Designing a minibinder against a Uma2 family endonuclease

The starting design was an 80-residue minibinder modelled against a Uma2 family endonuclease from the Terrabacteria group, possibly a single domain of that protein. All structures and binding outcomes here were computed with a structure prediction model rather than measured.

Target: MIRLGILSDDDPVELLDGWLVYKMPKNPPHRATTKLTRNALEAVIPEGWYVDTQEPITLADSEPEPDVVVVRGNTRDYLERHPGASDIALIIEVADSTLERECPGDTLRERTSKQRLYARAGIPIYWIKLLCI

Starting design: QLKTKFYIVLNPPEDISAEIAELLEGIPELFYENADGMSDEAQAEIMARILNYLRGGATTEELKELIDFIKKAAEKAEKQ

In silico complex, binder last:
């Protein structure tokens, strides 16, 4: 069954644990934080790795689109598949606090759900940048 | 008005020494307490060092140097 036959790559959804879940809109602080983070990482990551943004990765029952990832190799290595968990050293999610009571807390539901997903996949480093808007 | 909080979860290899495990366990909290005052460049440098450590192994000296770097990066940003 081709799940994507109903939806295109331009639709604002991602596959999480077997479900298509709508993504939150990317407002200006989110977009700026993502770009600043990518640029800073590109300056310092070791040879043999590259930084990508907002592109799918393939996990067991999920194809999330993390805001920033550090991936083994280079773009040409992924012409026929998305990066999998063993190809990824670092995932960064930029989140906003619209789902939280106050800025000092984290987005508990999103944090625990994505944290468990990435931990099950064996991703070494998960970094959350929580914007308090 | 805009404030940012930082949270890190590390999933290190299972067969690390107790001393390395203890040092790693402290890094997420140290980063949370100090990262708000850091530049994006300092944060990225810290992540690159953690990445190198988790992929290539680490010594206790490397982790202690990272801890010191985190503290100094927060101090430097504050003085700017």
């Amino acid at each position: 069954m081709i799940r994507l036959g109903i939806l295109s790559d331009d639709d604002p959804v991602e596959l999480l644990d077997g479900w298509l879940v709508y993504k939150m809109p990317k407002n200006p602080p989110h977009r700026a934080t993502t770009k600043l983070t990518r640029n800073a990482l590109e300056a310092v990551i070791p040879e043999g790795w590259y930084v990508d943004t907002q592109e799918p990765i393939t996990l067991a029952d999920s194809e999330p689109e993390p805001d920033v990832v550090v991936v083994r190799g280079n773009t040409r290595d992924y012409l026929e598949r998305h990066p999998g968990a063993s190809d990824i050293a670092l995932i960064i999610e930029v989140a906003d606090s619209t789902l939280e009571r106050e800025c000092p807390g984290d987005t508990l539901r999103e944090r625990t759900s994505k944290q468990r997903l990435y931990a099950r996949a064996g991703i070494p480093i998960y970094w959350i940048k929580l914007l308090c808007i | 008005q805009l404030k940012t909080k930082f949270y890190i979860v590390l999933n290190p290899p299972e067969d690390i020494s107790a001393e390395i495990a203890e040092l790693l366990e402290g890094i997420p909290e140290l980063f949370y307490e100090n990262a708000d005052g850091m530049s994006d460049e300092a944060q990225a440098e810290i992540m690159a060092r953690i990445l190198n450590y988790l992929r290539g192994g680490a010594t206790t000296e490397e982790l202690k140097e990272l801890i010191d770097f985190i503290k100094k990066a927060a101090e430097k940003a504050e003085k700017q």

The binder's first strand paired with the target's last through backbone hydrogen bonds, running from target Pro124 to Cys132. Its second helix lay across a largely hydrophobic surface that included target Leu41, Val44, Pro46, Trp49, Ile125 and Trp127. Each new design below carried substitutions in the working design, the best one up to that point.

1. Lysine 5 to asparagine changed a strand residue whose backbone hydrogen-bonded to target Leu130. This was likely a poorer binder than the starting design, which stayed in place. Asn5 kept the bond and added packing on Leu130, so the contacts did not explain the drop. Asparagine's weak preference for strands may have mattered.

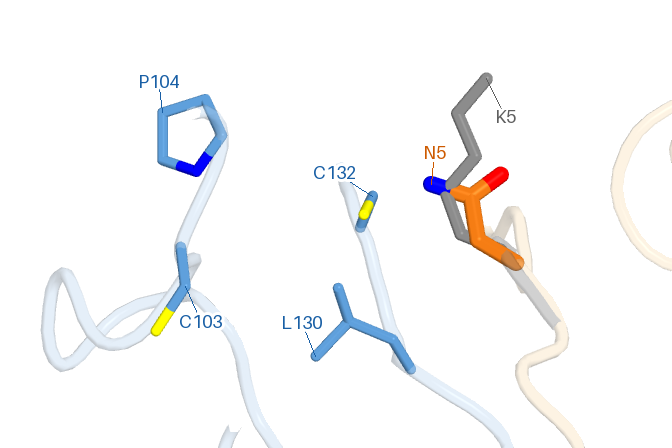
Lysine 5 to asparagine near target Leu130 and Cys132, with the old side chain gray, the new one orange and target residues blue. Throughout, dashed lines are the polar contacts of just the one model drawn; the text goes by what most predictions agree on, which may be fewer bonds.

2. Glycine 56 to tyrosine altered a second-helix position with no consistent target contact. The substitution enhanced predicted affinity and entered the working design. Tyr56 only grazed target Trp49, and binder Gln43 lost its hydrogen bond to target Lys129. Replacing a flexible glycine may have steadied the helix.

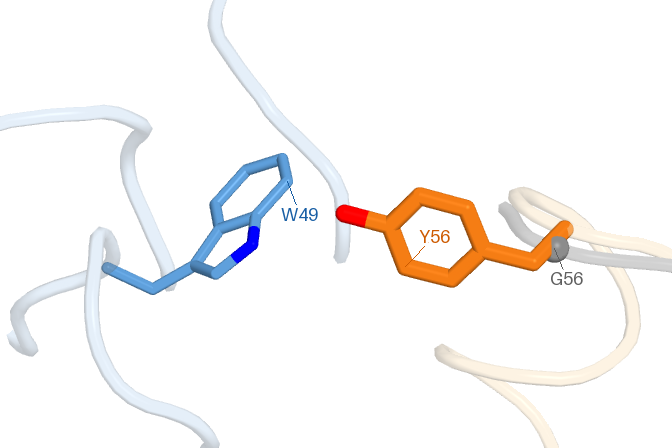
Glycine 56 to tyrosine, with target Trp49.

3. Alanine 48 to serine came with asparagine 52 to arginine. Ala48 had rested on target Val44, and Asn52 had brushed target Pro46. With both, the model suggested, the binder may well bind more avidly, and they were kept. Ser48 added a hydrogen bond to Val44's backbone, while the longer Arg52 packed on Pro46. Either could have helped.

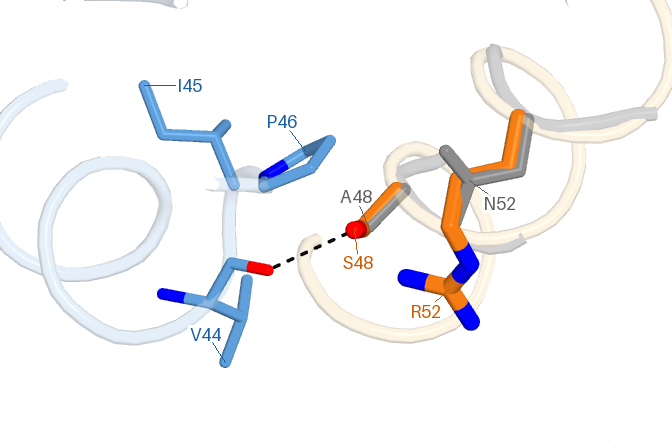
Alanine 48 to serine and asparagine 52 to arginine, with target Val44, Ile45 and Pro46.

4. Lysine 3 to arginine was paired with leucine 54 to arginine. Lys3 had made a backbone bond to target Cys132, and Leu54 had sat against target Pro124 and Ile125. Predicted association was strongly disfavored relative to the working design, and the pair was dropped. The model could not place the binder reliably. Pushing a charge into Leu54's hydrophobic site seemed the likelier cause.

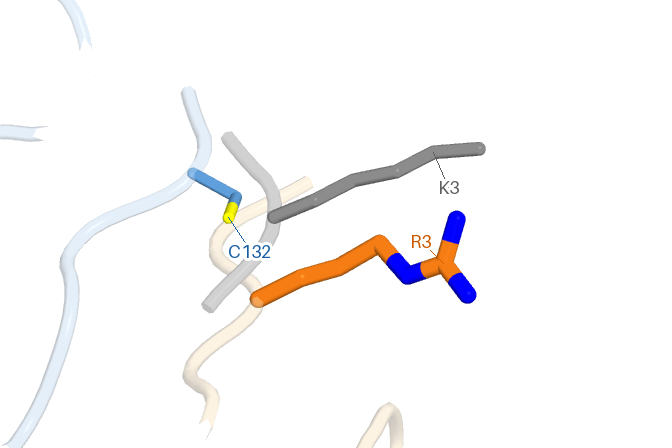
Lysine 3 to arginine, with target Cys132.

5. Next came tyrosine 7 to valine, alanine 44 to tryptophan and glutamate 45 to leucine. Tyr7 had contacted target Ile128 and Leu130, Ala44 target Ala40 and Leu41, and Glu45, faintly, target Val44. The computed verdict was very unfavorable, and none was kept. No dependable binding arrangement emerged. Tryptophan may have overfilled alanine's space, though losing Tyr7's ring could also have hurt.

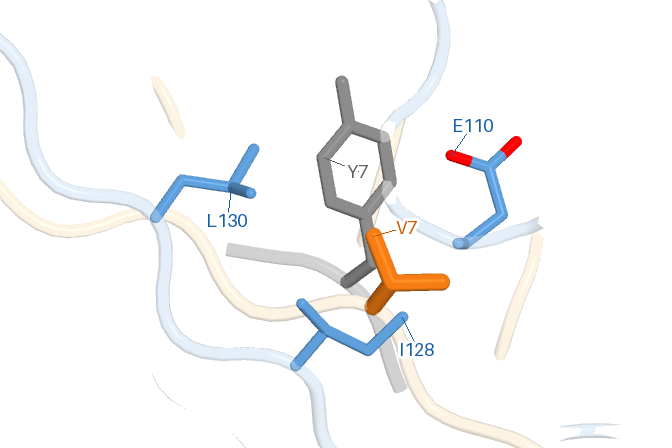
Tyrosine 7 to valine, with target Glu110, Ile128 and Leu130.

6. This design combined phenylalanine 6 to histidine, leucine 51 to isoleucine and arginine 55 to glutamate. Phe6 had touched target Lys129, and Leu51 target Pro46, Val70 and Ala89. Arg55 had contacted target Trp49 and Ile88's backbone, close to the like-charged target Arg72. The result was likely a better binder and became the working design. His6 hydrogen-bonded to target Trp127, Ile51 additionally reached target Leu90, and Glu55 formed a salt bridge with Arg72. Relieving charge repulsion plausibly helped, but no substitution was tested alone.

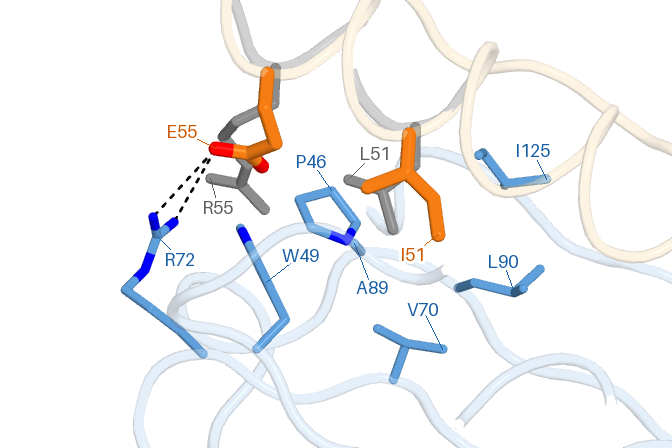
Leucine 51 to isoleucine and arginine 55 to glutamate, with target Pro46, Trp49, Val70, Arg72, Ala89 and Leu90.

7. Aspartate 40 to proline accompanied alanine 44 to glycine. Asp40 had skimmed target Leu36, Ala40 and Lys129, while Ala44 had packed on target Ala40 and Leu41. The substitutions were neutral for predicted affinity and were not adopted. Pro40 settled against Leu36 while Gly44 gave up most of alanine's packing, perhaps an even trade.

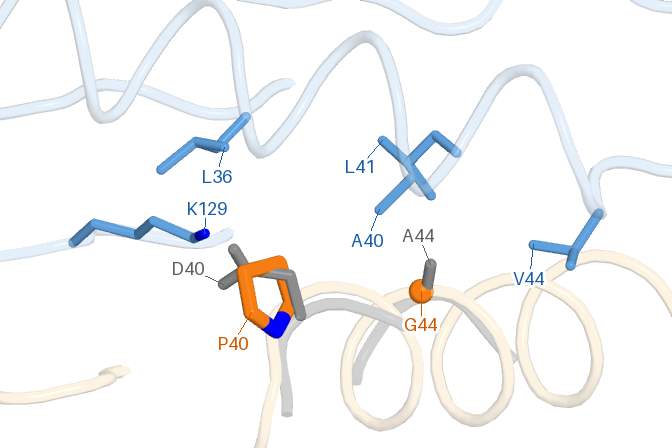
Aspartate 40 to proline and alanine 44 to glycine, with target Leu36, Ala40, Leu41, Val44 and Lys129.

8. Lysine 3 to tryptophan, glutamate 45 to isoleucine and arginine 52 to methionine changed residues that met target Cys132, Val44 (lightly) and Pro46, respectively. The binder would be expected to bind much as before, so the working design stood. Each new side chain packed on the same partner, but binder Ser48 and Ile51 lost some packing, possibly cancelling any gain.

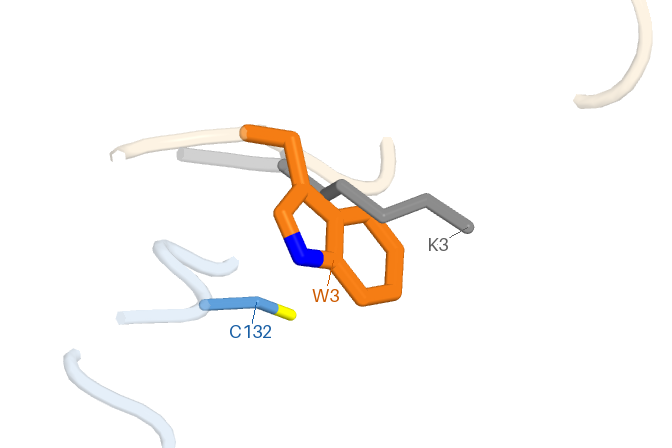
Lysine 3 to tryptophan, with target Cys132.

9. Valine 9 to glutamate joined leucine 54 to valine and glutamate 55 to methionine. Val9 had contacted target Gln115 and Tyr126, Leu54 target Pro124 and Ile125, and Glu55 target Trp49 and Arg72. Modelled association was on par with the working design, which was retained. Glu9 hydrogen-bonded to Gln115. Val54 lost Pro124, but Met55 covered it along with Trp49 and target Ala89, perhaps offsetting the missing salt bridge.

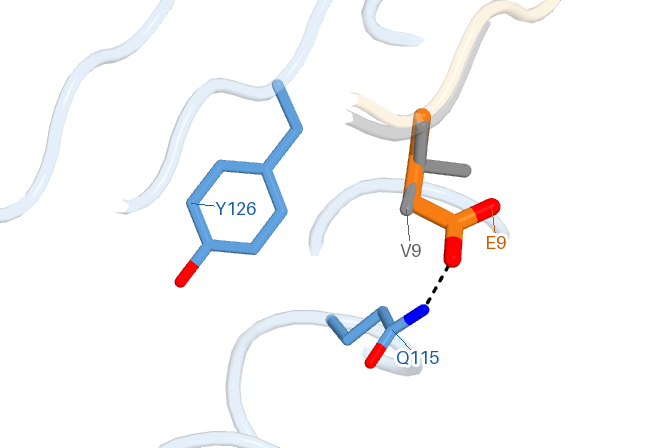
Valine 9 to glutamate, with target Gln115 and Tyr126.

10. Glutamate 45 to arginine, leucine 54 to isoleucine and glutamate 55 to isoleucine came together. Glu45 had grazed target Val44, Leu54 had covered target Pro124 and Ile125, and Glu55 had met target Trp49 and Arg72. The predicted verdict was neutral, and nothing was carried forward. Arg45 stayed peripheral, Ile54 held Ile125, and Ile55 packed on Trp49, Pro124 and target Ala89. Hydrophobic contact again seemed able to replace the salt bridge.

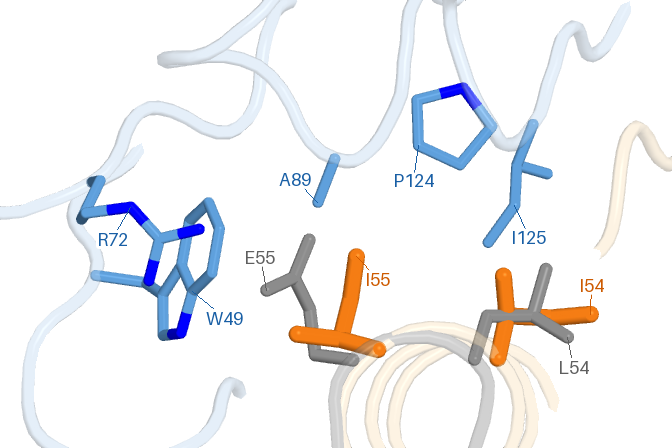
Leucine 54 and glutamate 55 to isoleucine, with target Trp49, Arg72, Ala89, Pro124 and Ile125.

11. Glutamine 1 to threonine was tried with tyrosine 56 to valine. Gln1 had no lasting contact, whereas Tyr56 by now hydrogen-bonded to target Trp49. This binder was likely on par with the working design and was set aside. Thr1 brushed target Cys132 and Val56 made no regular contact, suggesting that tyrosine's earlier benefit came partly from simply replacing glycine.

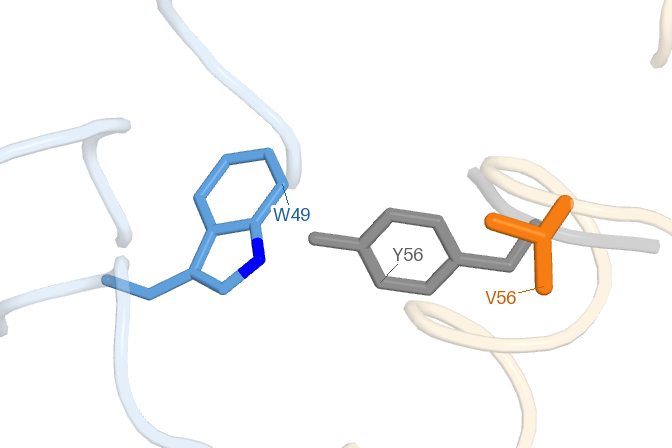
Tyrosine 56 to valine, with target Trp49.

12. Threonine 4 to isoleucine, lysine 5 to arginine and isoleucine 8 to valine all lay in the strand. Thr4 had touched target Lys129 and Leu131, Lys5 target Leu130 and Cys132, and Ile8 target Trp127. The substitutions left predicted affinity about the same and were not kept. Most contacts survived, including Arg5's backbone bond, probably because all three replacements suit a strand.

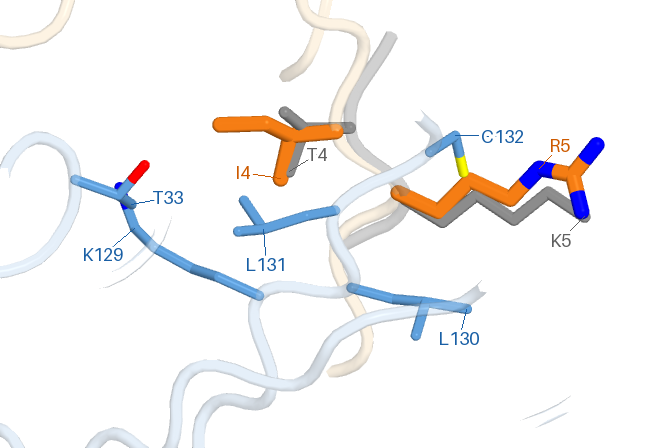
Threonine 4 to isoleucine and lysine 5 to arginine, with target Lys129, Leu130, Leu131 and Cys132.

13. Tyrosine 7 to phenylalanine went with phenylalanine 31 to leucine. Tyr7 had lain against target Ile128 and Leu130, and Phe31, in the first helix, against target Trp127. In the model, the binder may well bind just as before, and the working design remained. Phe7 preserved tyrosine's contacts while Leu31 fell away from the target, so both the hydroxyl and Phe31's contact appeared dispensable.

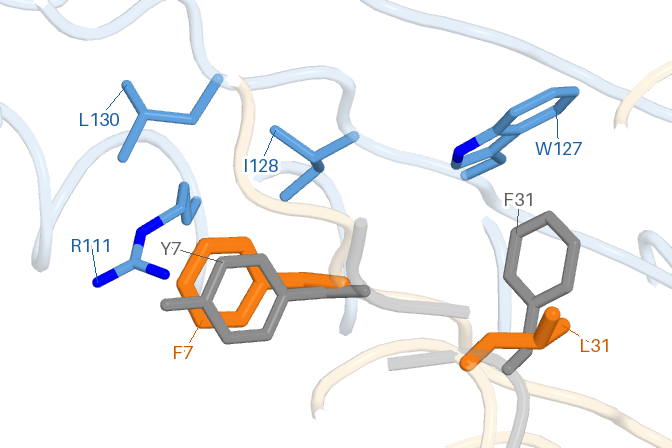
Tyrosine 7 to phenylalanine and phenylalanine 31 to leucine, with target Trp127, Ile128 and Leu130.

14. Lysine 5 to phenylalanine, isoleucine 8 to glutamine and isoleucine 51 to valine followed. Lys5 had engaged target Leu130 and Cys132, Ile8 target Trp127, and Ile51 target Pro46, Val70, Ala89 and Leu90. Predicted association was disfavored, and the design was discarded. Binder residues 3 and 5 lost their backbone bonds while His6 and Gln8 bonded to target Ile128 and Tyr126, suggesting that the strand had slipped. Val51 also lost Pro46 and Val70, so the cause may have been shared.

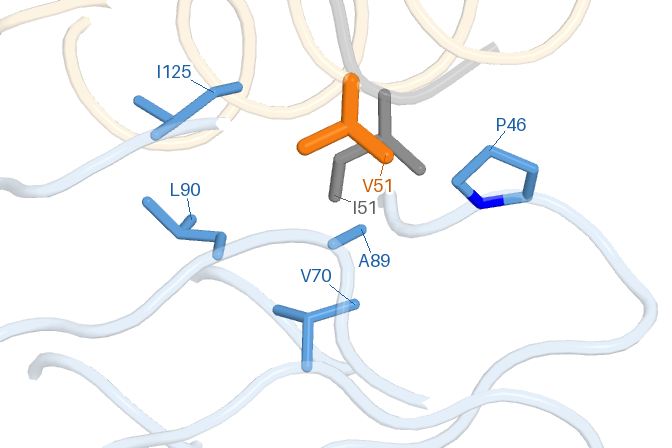
Isoleucine 51 to valine, with target Pro46, Val70, Ala89 and Leu90.

15. Lysine 3 to arginine, isoleucine 8 to valine and isoleucine 50 to phenylalanine replaced residues touching target Cys132, Trp127 and Ile125, respectively. The computed verdict was neutral, leaving the working design unchanged. All three contacts persisted. Arg3's tolerance here pointed further toward Arg54 as the trouble in design 4.

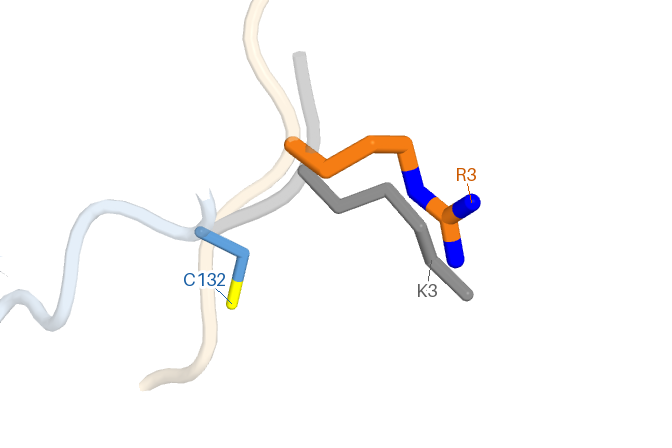
Lysine 3 to arginine, with target Cys132.

16. Lysine 3 to isoleucine was combined with asparagine 11 to aspartate and glutamate 45 to aspartate. Lys3 and Asn11 had made backbone bonds to target Cys132 and Pro124, and Glu45 had skimmed target Val44. The binder was likely on par with the working design and was not taken forward. The contacts held, probably because backbone bonds depend little on these side chains.

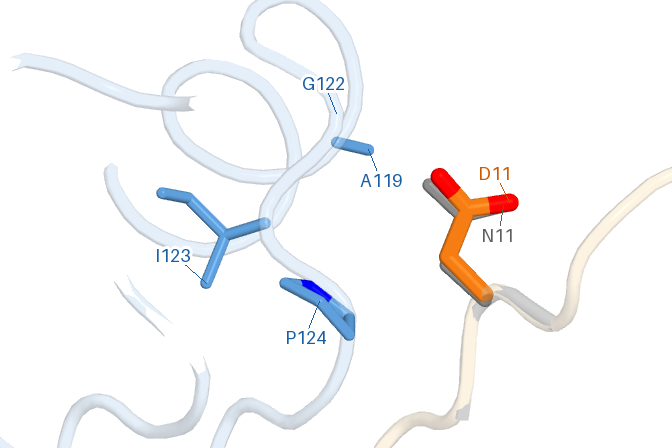
Asparagine 11 to aspartate, with target Ala119, Gly122, Ile123 and Pro124.

17. Glutamate 45 to asparagine removed the charge from a residue that only brushed target Val44. The substitution was neutral for predicted affinity and was not retained. Asn45 made the same faint contact, consistent with a position at the interface's edge.

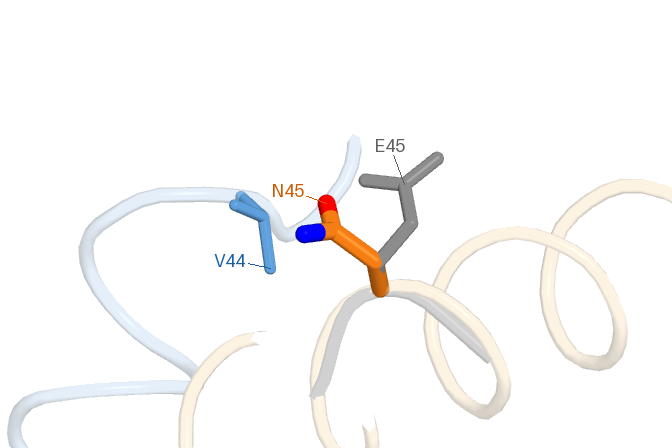
Glutamate 45 to asparagine, with target Val44.

The best overall was design 6, predicted to be a far better binder than the start, with a confidently modelled interface. It carried His6, Ser48, Ile51, Arg52, Glu55 and Tyr56.

Final design: QLKTKHYIVLNPPEDISAEIAELLEGIPELFYENADGMSDEAQAEIMSRIIRYLEYGATTEELKELIDFIKKAAEKAEKQ

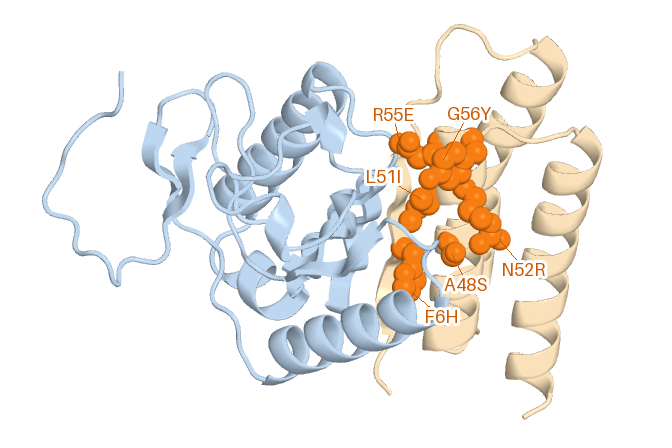
The final complex, with the target pale blue, the binder pale orange and side chains that differ from the start as orange spheres.

For this target, the predictions favor a binder strand that keeps its backbone pairing through positions 3, 5, 7, 9 and 11. They favor lysine or arginine at 5, an aromatic ring at 7 and a branched hydrophobic residue at 8, against target Trp127. Binder positions 3 and 45 are permissive.

On the binder's second helix, they favor a small residue at 44 and hydrophobic side chains at 47, 50, 51 and 54, covering target Leu90, Ile125, Trp127 and their neighbors. Serine at 48 can bond to the target's backbone, and a long side chain at 52 can reach target Pro46. Position 55 suits glutamate or a hydrophobic residue, and 56 suits tyrosine or valine. The predictions argue against asparagine at 5 and, less certainly because these were never isolated, against bulk at 44, arginine at 54 and a positive charge facing target Arg72.